# Antibody Fv design against a Bacillus thioesterase domain-containing protein

Target, a thioesterase domain-containing protein from Bacillus: MDKRMKRVKETITVVANLQCDYIKQVEIGERLRVYVKPEKVGSSSLILHYLGENEQQEPCFTGSVTMVQINKETGAPVPFTEEEKRDISSSTK

Starting Fv, numbered sequentially along each chain: VH: QVQLVQSGAEVKETGESLNISCKVSGNTSDLNIISWVRQMPGNGLEWMGRITTLVDLINYRPSFQGHVTISADKSTSTAYLQWRSLKASDTAMYYCARLELLRTPGGSTSWVAAIWGQGTMVTVSS VL: EIVMTQSPLTLPVTPGAPASISCRSSQSLVDSKGNNRLDWYLQKPGQSPQLLIYLASNRASGVPDRFSGSGSGTDFTLKISRVEAEDVGVYYCMQSFKGYDFGQGTRLEIK

All structures and effects here are computed, not measured, and come from comparing predicted interfaces.

## Step 1: Heavy-chain 52

Heavy-chain p.Thr52Phe replaces a small CDR-H2 residue resting against target Leu51. The change is predicted to diminish binding sharply. No reliable pose emerges, so crowding by the ring is only a possible explanation.

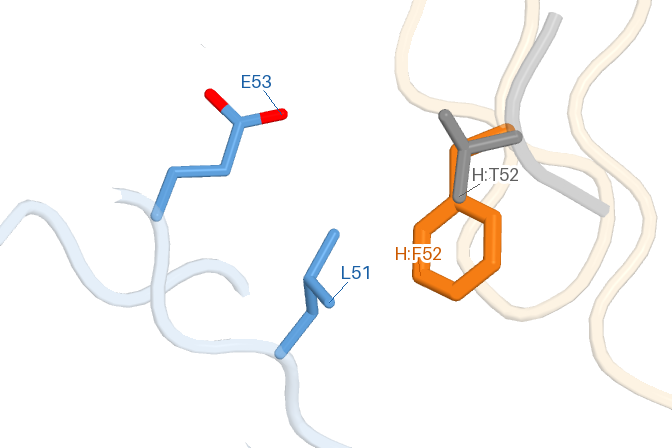
Heavy-chain p.Thr52Phe near target Leu51 and Glu53, with the old side chain gray, the new one orange and target residues blue. Dashes in these pictures mark polar contacts in a single prediction; only those that persist from model to model count as bonds in the text.

## Step 2: Heavy-chain 50, 54, 59; light-chain 37

Heavy-chain p.Arg50Tyr, p.Leu54Gln and p.Asn59Gln accompany light-chain p.Arg37Asn. The heavy-chain and light-chain arginines form salt bridges with target Glu53 and Glu58, respectively. Leu54 contacts target His49 and Thr62, while Asn59 grazes target Gln57.

The set is predicted to diminish binding. Heavy-chain Gln54 gains a hydrogen bond to the target Gly63 backbone, but losing both salt bridges probably outweighs it.

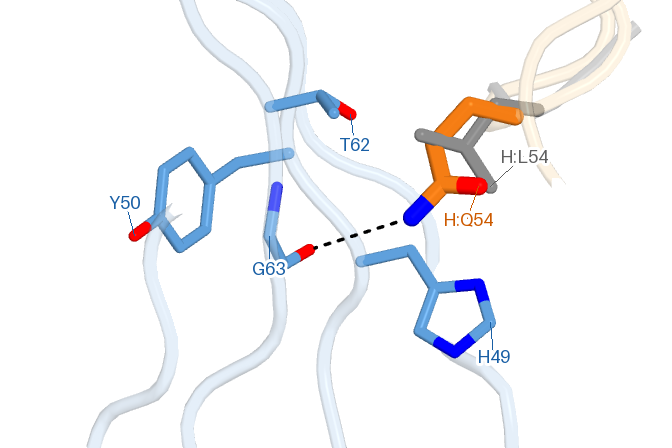
Heavy-chain p.Leu54Gln with target His49, Tyr50, Thr62 and Gly63.

## Step 3: Light-chain 32

Light-chain p.Ser32Pro alters a CDR-L1 residue that only brushes target Glu30. Predicted binding is essentially unchanged. Proline sits more snugly against that glutamate, apparently to little benefit, and is not kept.

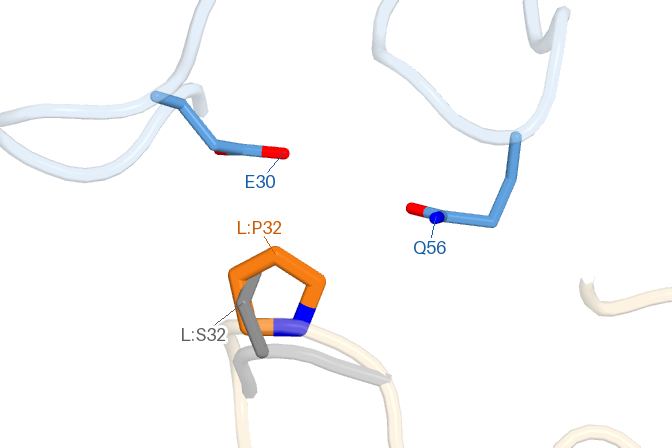
Light-chain p.Ser32Pro with target Glu30 and Gln56.

## Step 4: Heavy-chain 54

Heavy-chain p.Leu54Lys replaces the leucine lying against target strand residues His49 and Thr62. This change is predicted to boost binding and enters the running best.

Lysine still contacts target His49 and trades Thr62 for Gly63. Its long, flexible chain may fit this surface better than branched leucine; no salt bridge appears to explain the gain.

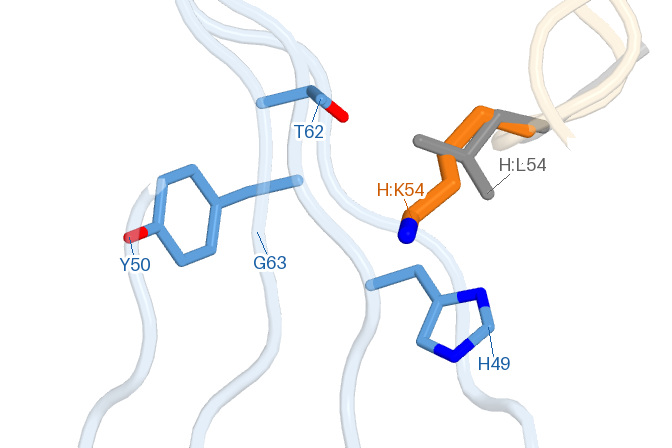
Heavy-chain p.Leu54Lys with target His49, Tyr50, Thr62 and Gly63.

## Step 5: Heavy-chain 52, 109, 110; light-chain 99

Heavy-chain p.Thr52Asp, p.Thr109Ile and p.Ser110Asn join light-chain p.Gly99Ala. Thr52 contacts target Leu51, and Thr109 hydrogen-bonds to target Lys24. Ser110 skims target Lys24 and Glu58, and Gly99 skims target Gln57.

Together they are predicted to diminish binding greatly, leaving no dependable pose. A charge beside target Leu51 or the loss of the hydroxyl at heavy-chain 109 could be responsible.

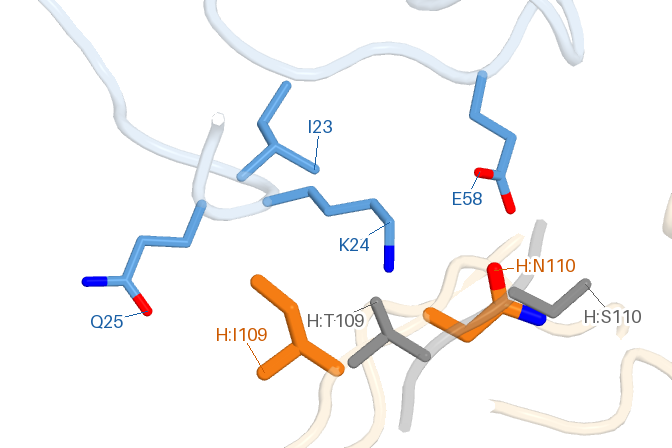
Heavy-chain p.Thr109Ile and p.Ser110Asn with target Ile23, Lys24, Gln25 and Glu58.

## Step 6: Heavy-chain 109

Heavy-chain p.Thr109Ser removes a methyl from the CDR-H3 residue that hydrogen-bonds to target Lys24 through backbone and side chain. Predicted binding holds steady, so the running best stands. Serine preserves these bonds, suggesting the methyl is dispensable.

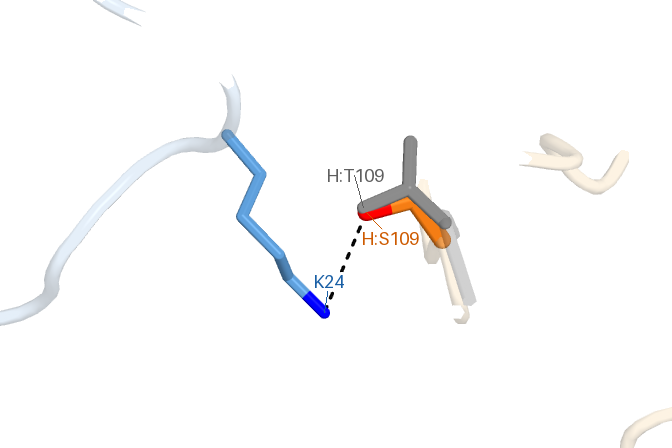
Heavy-chain p.Thr109Ser with target Lys24.

## Step 7: Heavy-chain 33, 59, 101, 109

The heavy-chain changes are p.Ile33Val, p.Asn59Gln, p.Leu101Ser and p.Thr109Glu. In order, the old residues rest on target Pro59, graze Gln57, rest on Ile23 and hydrogen-bond to Lys24.

The combination is predicted to diminish binding. Heavy-chain Gln59 moves against target Gln57, and Glu109 bonds to the target Gln25 backbone. However, the shorter Val33 and Ser101 nearly lose their partners, and that weaker hydrophobic packing may dominate.

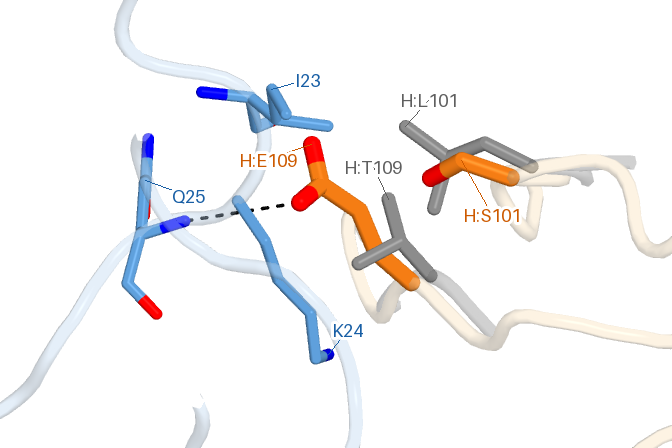
Heavy-chain p.Thr109Glu and p.Leu101Ser with target Ile23, Lys24 and Gln25.

## Step 8: Heavy-chain 109; light-chain 37, 97, 99

Heavy-chain p.Thr109Ser, at the target Lys24 contact, joins light-chain p.Arg37Tyr, p.Phe97Tyr and p.Gly99Gln. Arg37 contacts target Gln56 and pairs with Glu58, but sits near the like-charged Lys24. The Phe97 backbone bonds to target Gln56, and Gly99 brushes target Gln57.

The set is predicted to boost binding, and all four changes enter the running best. Light-chain Tyr37 lies against target Gln56 and Glu58 and hydrogen-bonds to the latter, while Tyr97 also leans on Gln56. Light-chain Gln99 remains peripheral, and heavy-chain Ser109 keeps only its backbone bond. Aromatic packing and less repulsion from target Lys24 plausibly help, though no change can claim sole credit.

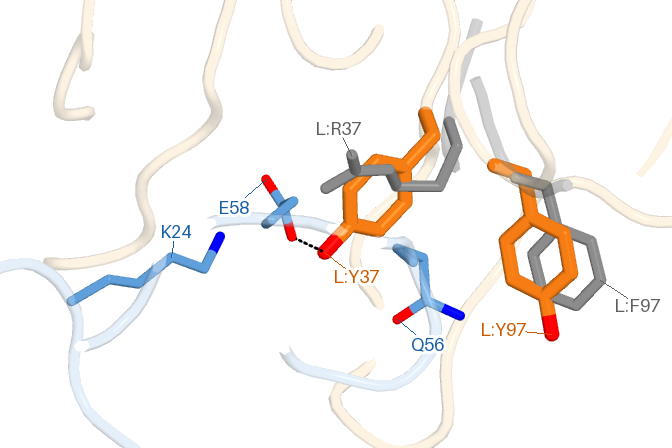
Light-chain p.Arg37Tyr and p.Phe97Tyr with target Lys24, Gln56 and Glu58.

## Step 9: Heavy-chain 56, 57; light-chain 37, 97

Heavy-chain p.Asp56Ser and p.Leu57Phe alter a salt bridge to target Lys37 and a contact with target Tyr35. Light-chain p.Tyr37His and p.Tyr97Leu replace the tyrosines on target Gln56.

These changes are predicted to diminish binding substantially. Heavy-chain Phe57 adds contact with target Glu53, but Ser56 offers Lys37 only a hydrogen bond, and light-chain His37 scarcely reaches target Glu58. Weakening both polar anchors probably contributes.

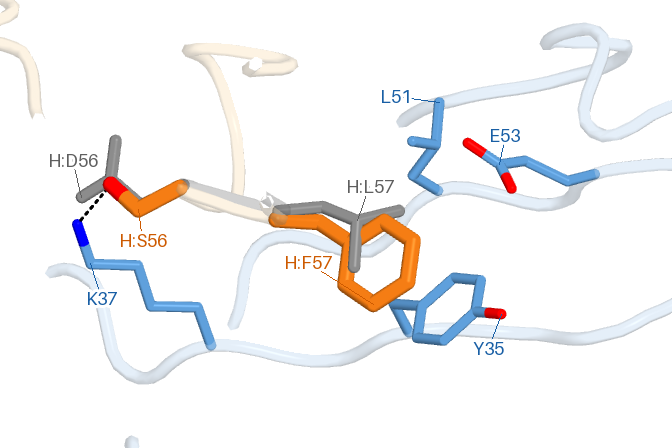
Heavy-chain p.Leu57Phe and p.Asp56Ser with target Tyr35, Lys37, Leu51 and Glu53.

## Step 10: Heavy-chain 30, 54; light-chain 37, 99

Heavy-chain p.Asp30Thr accompanies three reversions: heavy-chain p.Lys54Leu and light-chain p.Tyr37Arg and p.Gln99Gly. Asp30 grazes target His49, and Lys54 contacts His49 and Gly63. Tyr37 holds target Gln56 and Glu58, while Gln99 skims target Gln57.

A steep fall in binding is predicted. Heavy-chain Thr30 has no stable partner, and Leu54 loses target Gly63. Light-chain Arg37 regains its salt bridge but again approaches target Lys24. Undoing earlier gains is the likely cause.

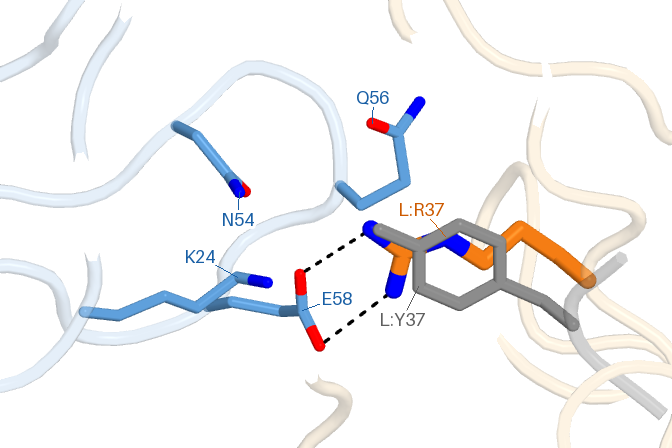
Light-chain p.Tyr37Arg with target Lys24, Asn54, Gln56 and Glu58.

## Step 11: Heavy-chain 52

Heavy-chain p.Thr52Phe returns on the current running best, where threonine still contacts target Leu51. Again it is predicted to diminish binding severely.

This time the ring is placed against target Leu51 and Pro59, while heavy-chain Val55 loses target Tyr35. The extra bulk may displace the neighboring loop.

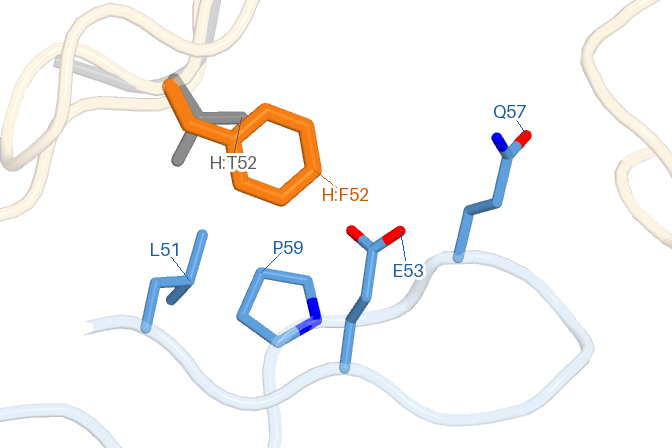
Heavy-chain p.Thr52Phe with target Leu51, Glu53, Gln57 and Pro59.

## Step 12: Heavy-chain 56, 110; light-chain 31, 97

Heavy-chain p.Asp56Glu and p.Ser110Asp join light-chain p.Asp31Glu and p.Tyr97Leu. Asp56 pairs with target Lys37, and Ser110 skims target Lys24 and Glu58. Asp31 grazes target Gln56, which Tyr97 contacts more fully.

The group is predicted to diminish binding markedly. Heavy-chain Glu56 retains the salt bridge, but Asp110 puts negative charge beside target Glu58, which loses its bond to the heavy-chain Trp111 backbone. Both light-chain replacements withdraw from target Gln56. Repulsion and looser packing may share the blame.

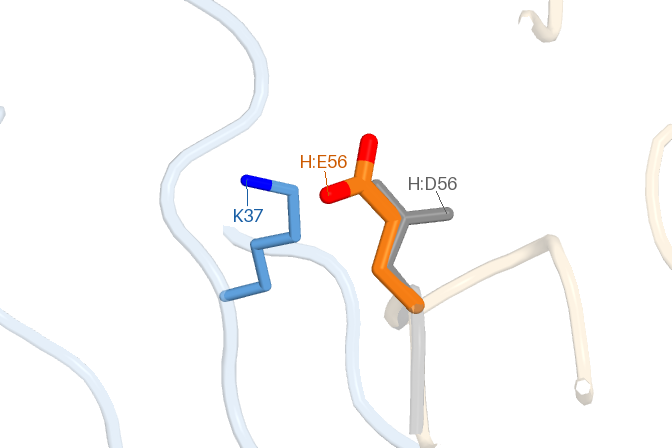
Heavy-chain p.Asp56Glu with target Lys37.

## Step 13: Heavy-chain 57, 103; light-chain 31, 37

Heavy-chain p.Leu57Glu and p.Arg103Phe come with light-chain p.Asp31Leu and p.Tyr37Lys. In order, the old residues contact target Tyr35, brush Ile23, brush Gln56, and hold Gln56 and Glu58.

Predicted binding diminishes greatly. Heavy-chain Glu57 approaches the like-charged target Glu53, and Phe103 finds no lasting contact. Light-chain Leu31 meets target Gln56 and Lys37 pairs with target Glu58, but these gains apparently cannot offset the repulsion and lost aromatic packing.

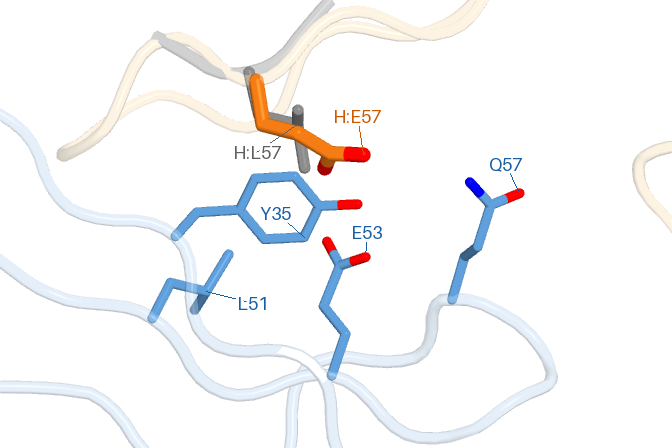
Heavy-chain p.Leu57Glu with target Tyr35, Leu51, Glu53 and Gln57.

## Step 14: Light-chain 33

Light-chain p.Lys33Arg swaps a residue that touches target Glu27 and forms a salt bridge with Glu30. The prediction shows no appreciable shift in binding, and lysine stays. Arginine makes the same contacts, so either positive side chain seems adequate.

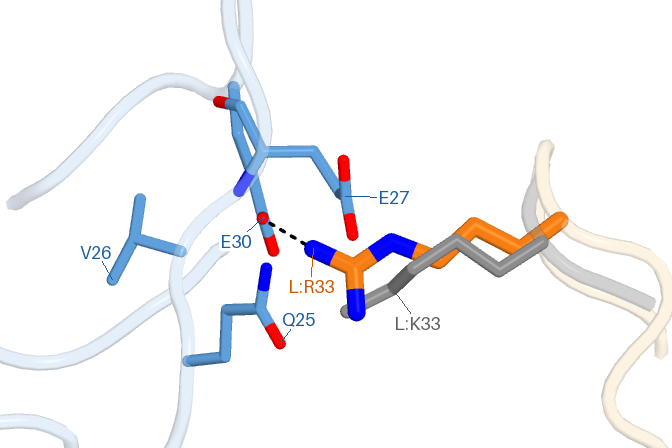
Light-chain p.Lys33Arg with target Gln25, Val26, Glu27 and Glu30.

## Step 15: Heavy-chain 55, 57, 59, 110

The heavy chain receives p.Val55Leu, p.Leu57Pro, p.Asn59Leu and p.Ser110Thr. Val55 nestles among target Tyr35, Lys37, His49, Tyr50 and Leu51, and Leu57 shares Tyr35. Asn59 grazes target Gln57, and Ser110 grazes target Lys24 and Glu58.

This set is predicted to diminish binding strongly. Heavy-chain Leu55, Leu59 and Thr110 gain contact with target Val36, Gln57 and Glu58, respectively, yet heavy-chain Lys54 and Asp56 lose their packing. The larger leucine at 55 or the rigid proline may distort CDR-H2.

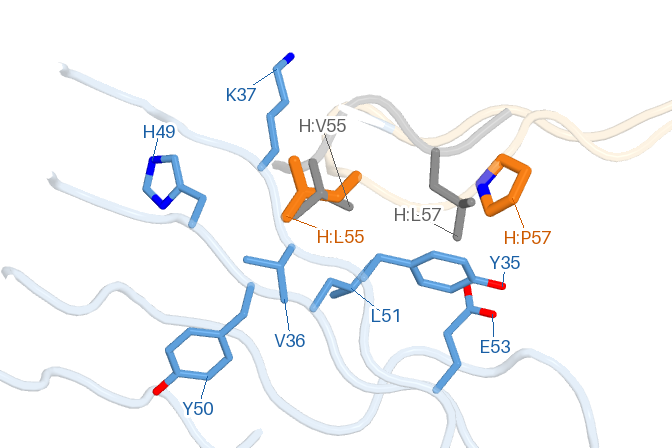
Heavy-chain p.Val55Leu and p.Leu57Pro with target Tyr35, Val36, Lys37, His49, Tyr50, Leu51 and Glu53.

## Step 16: Light-chain 37

Light-chain p.Tyr37Thr shortens the residue that lies against target Gln56 and hydrogen-bonds to Glu58. On its own, it is predicted to diminish binding.

Threonine makes no steady contact. Light-chain Tyr97 also loses target Gln56, and heavy-chain Trp111 loses its backbone bond to target Glu58. Tyrosine's reach thus seems to support its neighbors too.

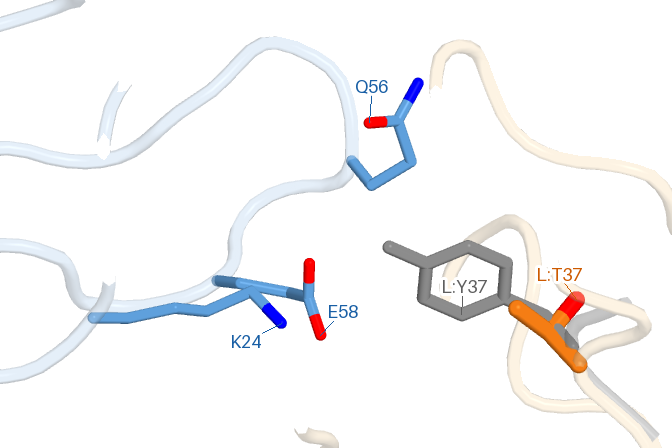
Light-chain p.Tyr37Thr with target Lys24, Gln56 and Glu58.

## The resulting design

The best design overall comes from step 8. It carries heavy-chain p.Leu54Lys and p.Thr109Ser with light-chain p.Arg37Tyr, p.Phe97Tyr and p.Gly99Gln. It is predicted to bind far better than the start, with moderate confidence in the modelled interface.

Its sequence is: VH: QVQLVQSGAEVKETGESLNISCKVSGNTSDLNIISWVRQMPGNGLEWMGRITTKVDLINYRPSFQGHVTISADKSTSTAYLQWRSLKASDTAMYYCARLELLRTPGGSSSWVAAIWGQGTMVTVSS VL: EIVMTQSPLTLPVTPGAPASISCRSSQSLVDSKGNNYLDWYLQKPGQSPQLLIYLASNRASGVPDRFSGSGSGTDFTLKISRVEAEDVGVYYCMQSYKQYDFGQGTRLEIK

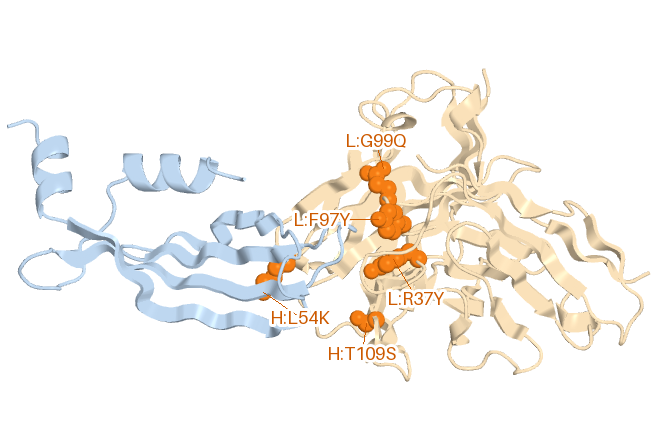
The final complex, with the target pale blue, the binder pale orange and side chains that differ from the start as orange spheres.

## What the predictions favor

Against the target's strands, the predictions favor a small threonine at heavy-chain 52, lysine at 54, and compact hydrophobic residues at 55 and 57. Salt bridges flank this patch: heavy-chain Arg50, Asp56 and Lys74 meet target Glu53, Lys37 and Glu39, although Lys74 is untested.

Against the target's loops, they favor tyrosine at light-chain 37, supported by Tyr97, to engage target Gln56 and Glu58. Heavy-chain Ile33, Leu101 and the untested Trp111 cover target Ile23 and Pro59. Serine or threonine serves at heavy-chain 109, and lysine or arginine at light-chain 33.

The clearest things to avoid are an aromatic ring at heavy-chain 52 and a short side chain at light-chain 37. Grouped changes also argue, less firmly, against acids beside target Glu53 or Glu58, positive charge at light-chain 37, smaller hydrophobic contacts, and proline within CDR-H2.